# Side-chain swaps in a minibinder against integration host factor subunit beta

A binder for this site has to cover nonpolar side chains spread across helices, strands and loops without stranding the charged and polar groups between them. The target is integration host factor subunit beta from Bacteroidota, and the binder is an 82-residue helical miniprotein.

Target sequence: MTKSEIVNEIAVRTGLEKTAIAETIDNFFVVVKNSMVSGSNIYLRGFGTFELKMRKTKVARNIKRNTSLVVPAHHVARFKPAKEFAAQIKESKILIDKL

Starting binder sequence: DDKDEVAAKIALAKLAMLLYIIIKAAENDGGPEENKQIVRNYAKNPKTEVRKFLKDNDIDLSEKDIDKLAKLVKKQLKKILY

Modelled complex:
């Protein structure tokens, strides 16, 4: 499901203009990205957390070349679902049937 | 800078609150006219819902900044409705 499909579904259900919905979504993501790049976690109760994680310096091996590469310490972004969201995924009959 | 940090909180809270309202209207088991009315109801007096949203998301703002946020949310909801 794409952003455009999400915007269309919301527009159909609410009668709001697609452009207004899309603009609100896009502006939210801009603020989330800028805030995280500046060092902030983003906490959204009932949904989850956009969280910064630090990865330590490590040595990676190129097996084909038999060489080593130093990967310096850096941050990554991760999404941590809220407990109720994680429970909904775990309990989903549709997803359980796919195991 | 405390001033820049508060401004960033307000901008994030405004957009998160706007998305929360739109999604809540979209989740309702009504038709599009009923669902749009949910958005209109938030636009009438958003301050109570703003306080609830801030509490639910552990966002700490002064009463002055809550008033500012409520005015911004109301303005944007009116723009979305018209």
């Amino acid at each position: 499901m794409t952003k455009s499909e999400i915007v269309n579904e919301i527009a159909v259900r609410t009668g709001l203009e697609k452009t207004a919905i899309a603009e609100t979504i896009d502006n939210f993501f801009v603020v989330v990205k800028n805030s995280m790049v500046s060092g902030s976690n983003i906490y959204l109760r009932g949904f989850g957390t956009f969280e910064l994680k630090m990865r330590k310096t490590k040595v990676a091996r190129n097996i084909k070349r038999n060489t080593s590469l130093v990967v310096p310490a850096h941050h990554v972004a991760r999404f941590k679902p809220a407990k109720e969201f994680a429970a909904q995924i775990k309990e989903s009959k549709i997803l359980i049937d796919k195991l | 800078d405390d001033k820049d940090e508060v401004a960033a909180k307000i901008a994030l809270a405004k957009l998160a609150m706007l998305l929360y309202i739109i999604i809540k209207a979209a989740e309702n088991d009504g038709g599009p006219e009923e669902n749009k009315q949910i958005v209109r109801n938030y636009a009438k007096n958003p301050k109570t819902e703003v306080r609830k949203f801030l509490k639910d998301n552990d966002i700490d703002l002064s009463e002055k900044d809550i008033d500012k946020l409520a005015k911004l949310v109301k303005k944007q909801l009116k723009k979305i409705l018209y």

All structures and binding outcomes are computed predictions, with no experiment behind them. Each mutant is built on and compared with the current lead, initially the starting binder. Swaps always refer to binder residues.

## L19Y

The binder is changed by L19Y, and predicted binding is impaired. In helix 1, leucine rests against target T24, I25 and F28. Tyrosine yields no reliable placement, so its larger, hydroxyl-tipped ring may fit poorly here.

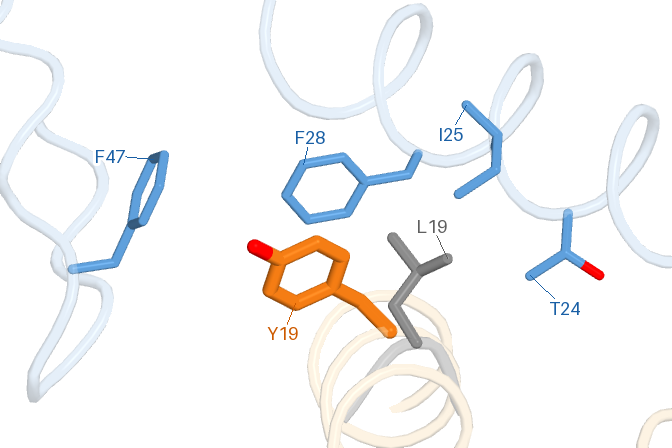
L19Y beside target T24, I25, F28 and F47, with the old side chain gray, the new one orange and target residues blue. Each close-up shows one of several predicted models, with close polar atoms joined by dashes; the text follows the consensus of the predictions, so the two can differ.

## L81F

The predicted interaction with the L81F mutant suffers. This helix 4 leucine only grazes target L16, and phenylalanine leaves the binding geometry uncertain. So slight a contact does not explain the loss.

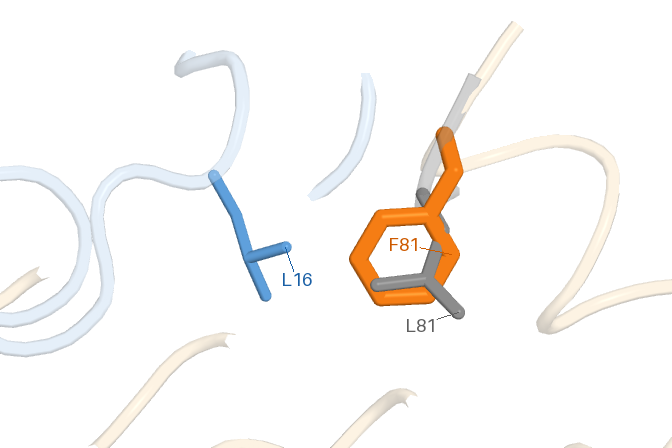
L81F beside target L16.

## N28Y

When N28Y is modeled, the complex is destabilized. Binder N28, in a loop, makes a backbone hydrogen bond to target R13. The mutant has no dependable pose, perhaps because asparagine supports a loop shape that tyrosine disfavors.

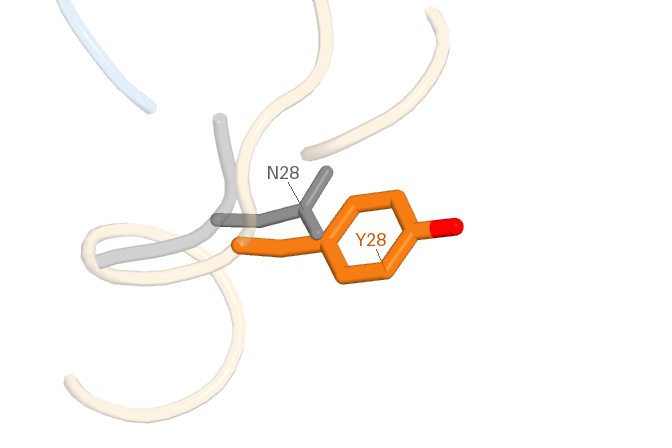
N28Y, with no target residue close enough to draw.

## G31S

Carrying G31S, the binder is expected to attach about as firmly, and the swap is not kept. Either loop residue just brushes target R13. Elsewhere, binder I22, N35 and V39 gain contact with target I10, T14 and L16, respectively, while N35 loses its packing against target R13.

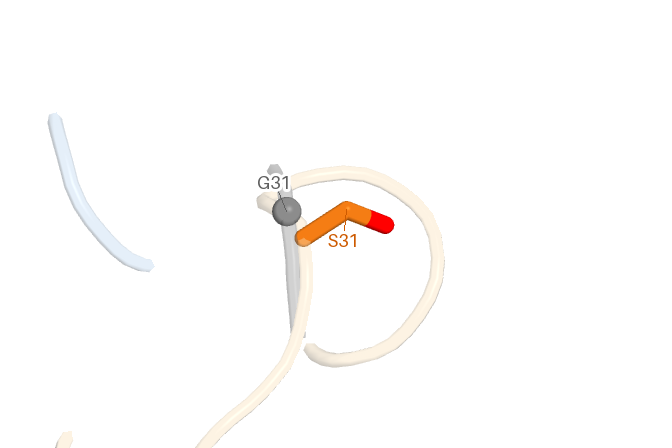
G31S, with no target residue in drawing range.

## D29Q

The D29Q swap has no net effect on predicted binding and is set aside. Neither loop residue holds a steady contact with the target, which suggests that this charge contributes little.

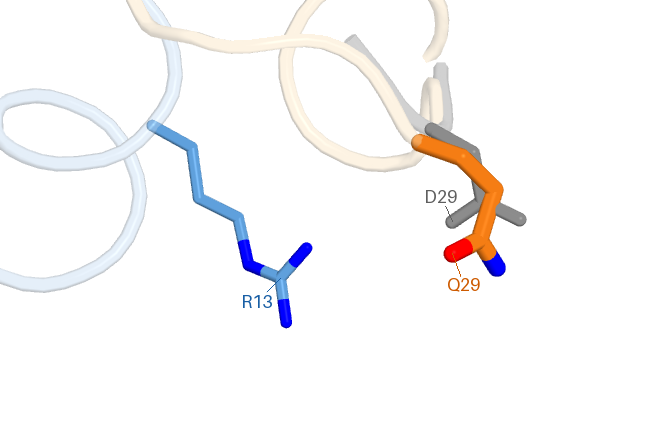
D29Q beside target R13.

## A26W

The modeled interaction suffers with A26W. This helix 1 alanine nestles against target I10 and R13 and makes a backbone hydrogen bond to the latter. The mutant cannot be placed reliably, probably because an indole ring needs more room than the site offers.

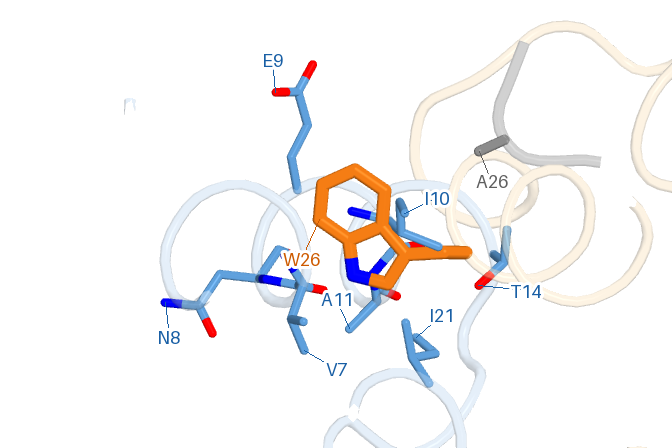
A26W laid onto the earlier pose, near target I10, T14 and I21.

## L15V

When L15V is modeled, the complex is stabilized, and this mutant becomes the current lead. In helix 1, valine keeps leucine's contacts with target N27, F28 and V31. Binder L19 loses packing against target I25, as does binder N35 against target R13. A shorter side chain may seat more easily, but the contacts do not explain the gain.

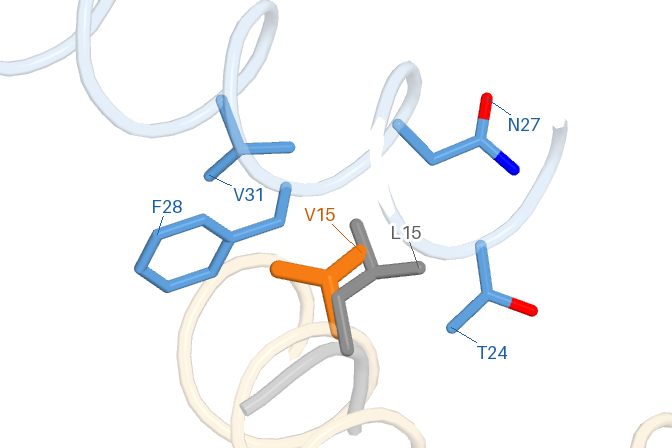
L15V beside target T24, N27, F28 and V31.

## L12A

Carrying L12A, the binder is expected to attach less firmly. Leucine reaches from helix 1 to target V31 and I42, whereas alanine scarcely meets V31. Binder N57 also loses its hydrogen bond to the target R45 backbone. New contacts from binder A25 and V39 to target T14 and L16 apparently cannot compensate.

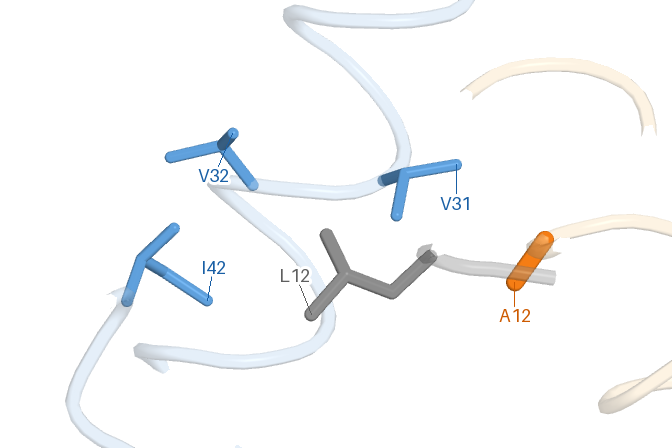
L12A beside target V31, V32 and I42.

## I80M

The I80M swap enhances predicted binding and is carried forward. In helix 4, methionine retains contact with target L16 and A20, reaches T24, and forms a backbone-to-backbone hydrogen bond with E17. Its flexible, unbranched chain may let the backbones approach.

Binder L18, I22 and V39 also gain contact with target T24, I10 and L16, respectively. In exchange, binder A26 and K36 leave target I10 and L16, and binder N57 loses its bond to target R45.

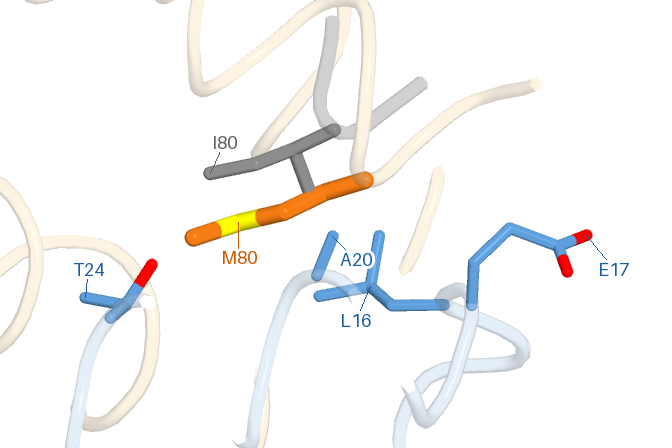
I80M beside target L16, E17, A20 and T24.

## M80R

The predicted interaction suffers greatly with M80R. Methionine's fit against target L16, A20 and T24 gives way to an uncertain pose. Burying a charge on this largely nonpolar patch is a likely cost.

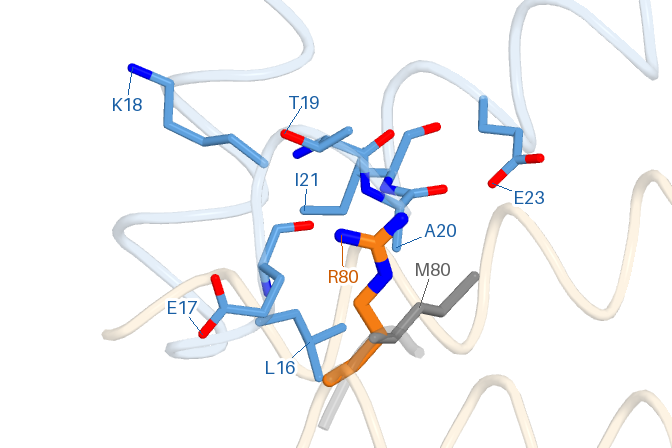
M80R laid onto the earlier pose, near target L16, E17, A20 and E23.

## A16R

When A16R is modeled, the complex is stabilized, and the swap joins the current lead. Alanine in helix 1 hardly reaches target L44, while arginine hydrogen-bonds to the backbone of target Y43. Its length plausibly delivers a donor to an available carbonyl on the strand.

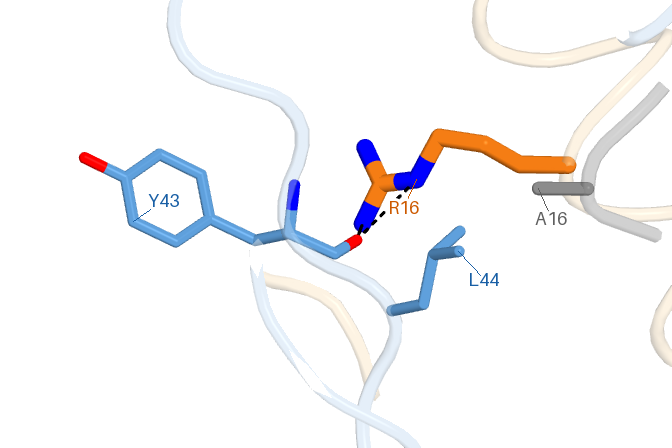
A16R beside target Y43 and L44.

## M80V

Carrying M80V, the binder is expected to attach far less firmly. Valine still meets target L16 but gives up A20 and the backbone bond with E17. It is probably too short and, like isoleucine, may be hindered by branching next to the backbone.

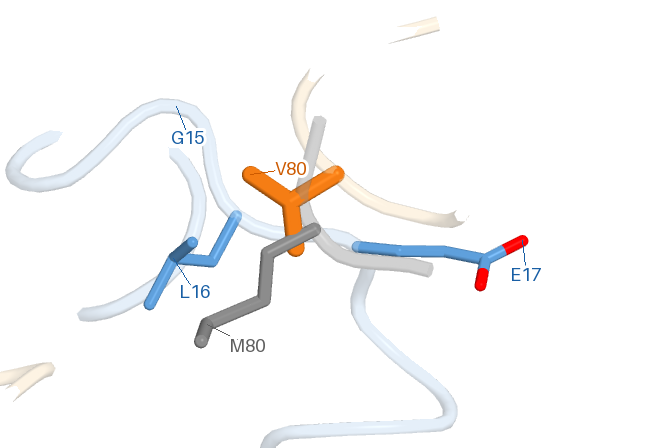
M80V near target G15, L16 and E17, with the old binder laid onto the new pose.

## V15A+L19W

The binder is changed by V15A+L19W, and predicted binding is enhanced, so both swaps are kept. Alanine at position 15 retains target F28 and V31 but releases N27. At position 19, where leucine meets only target F28, tryptophan also covers L44 and F47.

The broad indole may span this hydrophobic cluster while alanine, one helical turn away, makes room. That would fit tyrosine faring poorly beside the bulkier binder L15, although neither swap is tested alone.

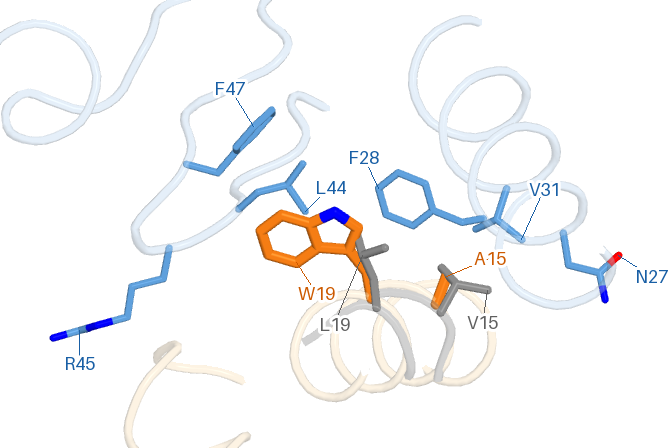
V15A+L19W beside target F28, V31, L44 and F47.

## W19V

The modeled interaction suffers severely with W19V. Target F28, L44 and F47 lose their tryptophan partner, and valine makes no lasting contact, presumably for lack of reach. Binder Q76 also loses its hydrogen bond to target E23.

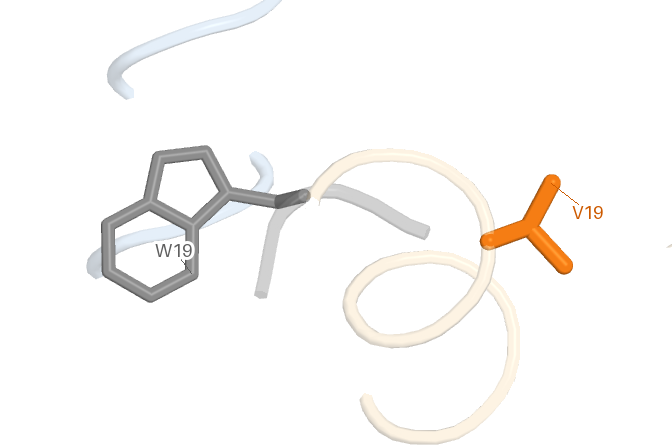
W19V, with the old binder laid onto the new pose and no target residue near enough to draw.

## A15D

When A15D is modeled, the complex is destabilized. Aspartate keeps target V31 but trades F28 for N27. A carboxylate beside these nonpolar residues probably sheds water without adequate compensation.

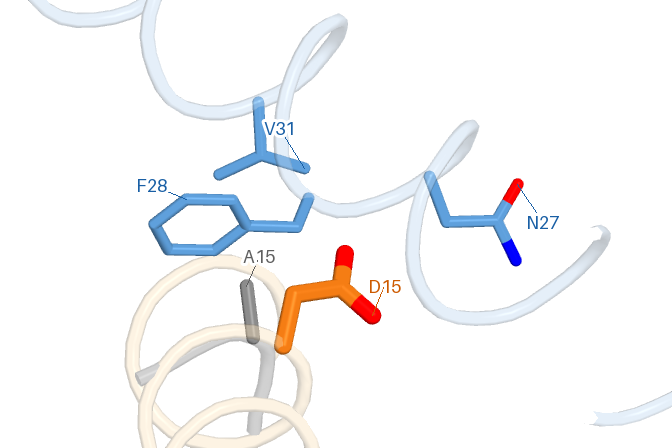
A15D beside target N27, F28 and V31.

## A25V+N28Y

Carrying A25V+N28Y, the binder is expected to attach less firmly. Valine in helix 1 fills out alanine's marginal contact with target T14, while tyrosine loses the loop's light touch on target R13. Binder N35 shifts its hydrogen bond from the backbone of target R13 to that of T14. The earlier N28Y result makes tyrosine a suspect, but valine's own effect is unknown.

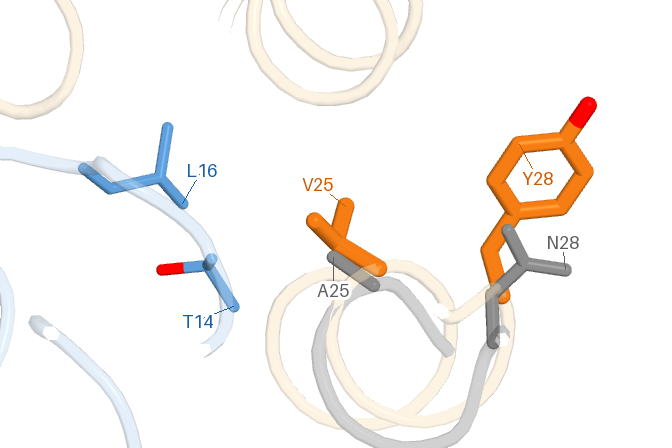
A25V+N28Y beside target T14 and L16.

## M80L

The M80L swap has no net effect on predicted binding, so methionine stays. Leucine preserves the contacts with target L16 and A20 and the backbone bond with E17. It adds target I21, while binder Q76 loses its bond to the target A20 backbone. Leucine, also nonpolar and without a beta branch, appears to fill the same role.

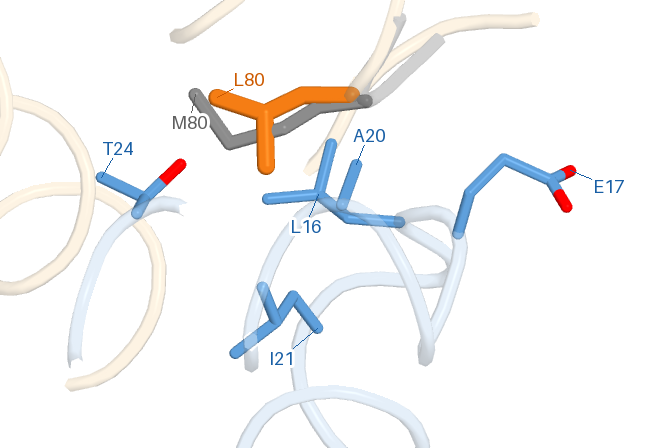
M80L beside target L16, E17, A20 and I21.

## M80D

The predicted interaction suffers greatly with M80D. Where methionine engages target L16, A20 and E17, aspartate gives no trustworthy pose. It offers little nonpolar surface and may repel target E17.

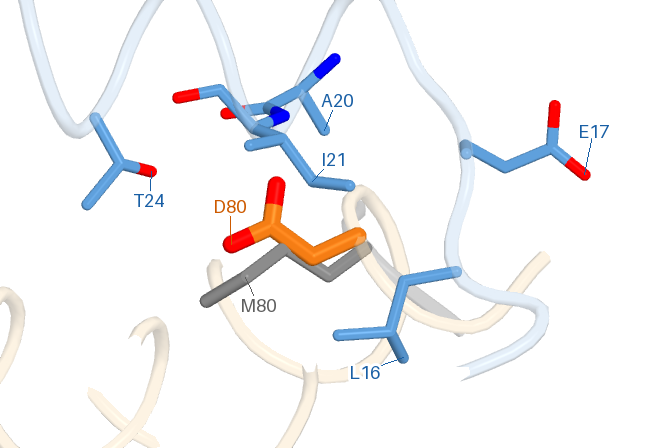
M80D laid onto the earlier pose, near target L16, E17 and A20.

## L15A+A16R+L19W+I80M

The best design overall is the V15A+L19W mutant, which differs from the start by L15A+A16R+L19W+I80M. Its predicted binding ranks far above that of the start, and its interface is modeled with confidence.

Final sequence: DDKDEVAAKIALAKARMLWYIIIKAAENDGGPEENKQIVRNYAKNPKTEVRKFLKDNDIDLSEKDIDKLAKLVKKQLKKMLY

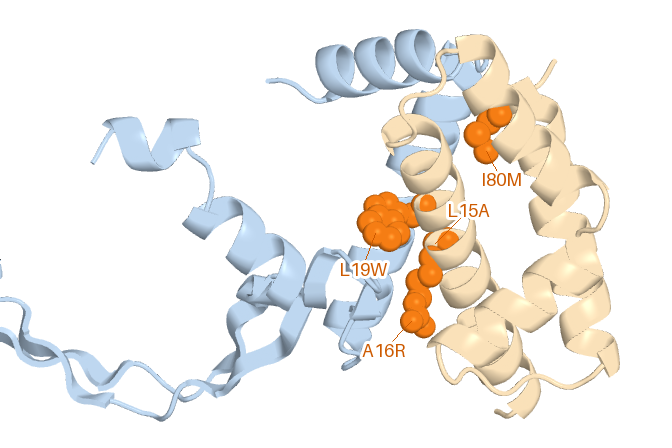
The final complex, with the target pale blue, the binder pale orange and side chains that differ from the start as orange spheres.

## What this target wants from a binder

The predictions favor a mostly nonpolar face on binder helix 1. Leucine at position 12 reaches target V31 and I42, and a small, uncharged residue at 15 accompanies tryptophan at 19 over target F28, L44 and F47. Arginine at 16 bonds to the target Y43 backbone, binder L18 and I22 cover target T24, and alanine suits position 26 beside target R13.

On helix 4, they favor methionine or leucine at position 80, lying against target L16 and A20 with a backbone bond to E17. Binder Q76 and K79 add polar contacts with target E23, although neither is varied.

They disfavor charge at binder position 80, aspartate at 15, valine at 19 or 80, alanine at 12, and the aromatic replacements tried at 26, 28 and 81.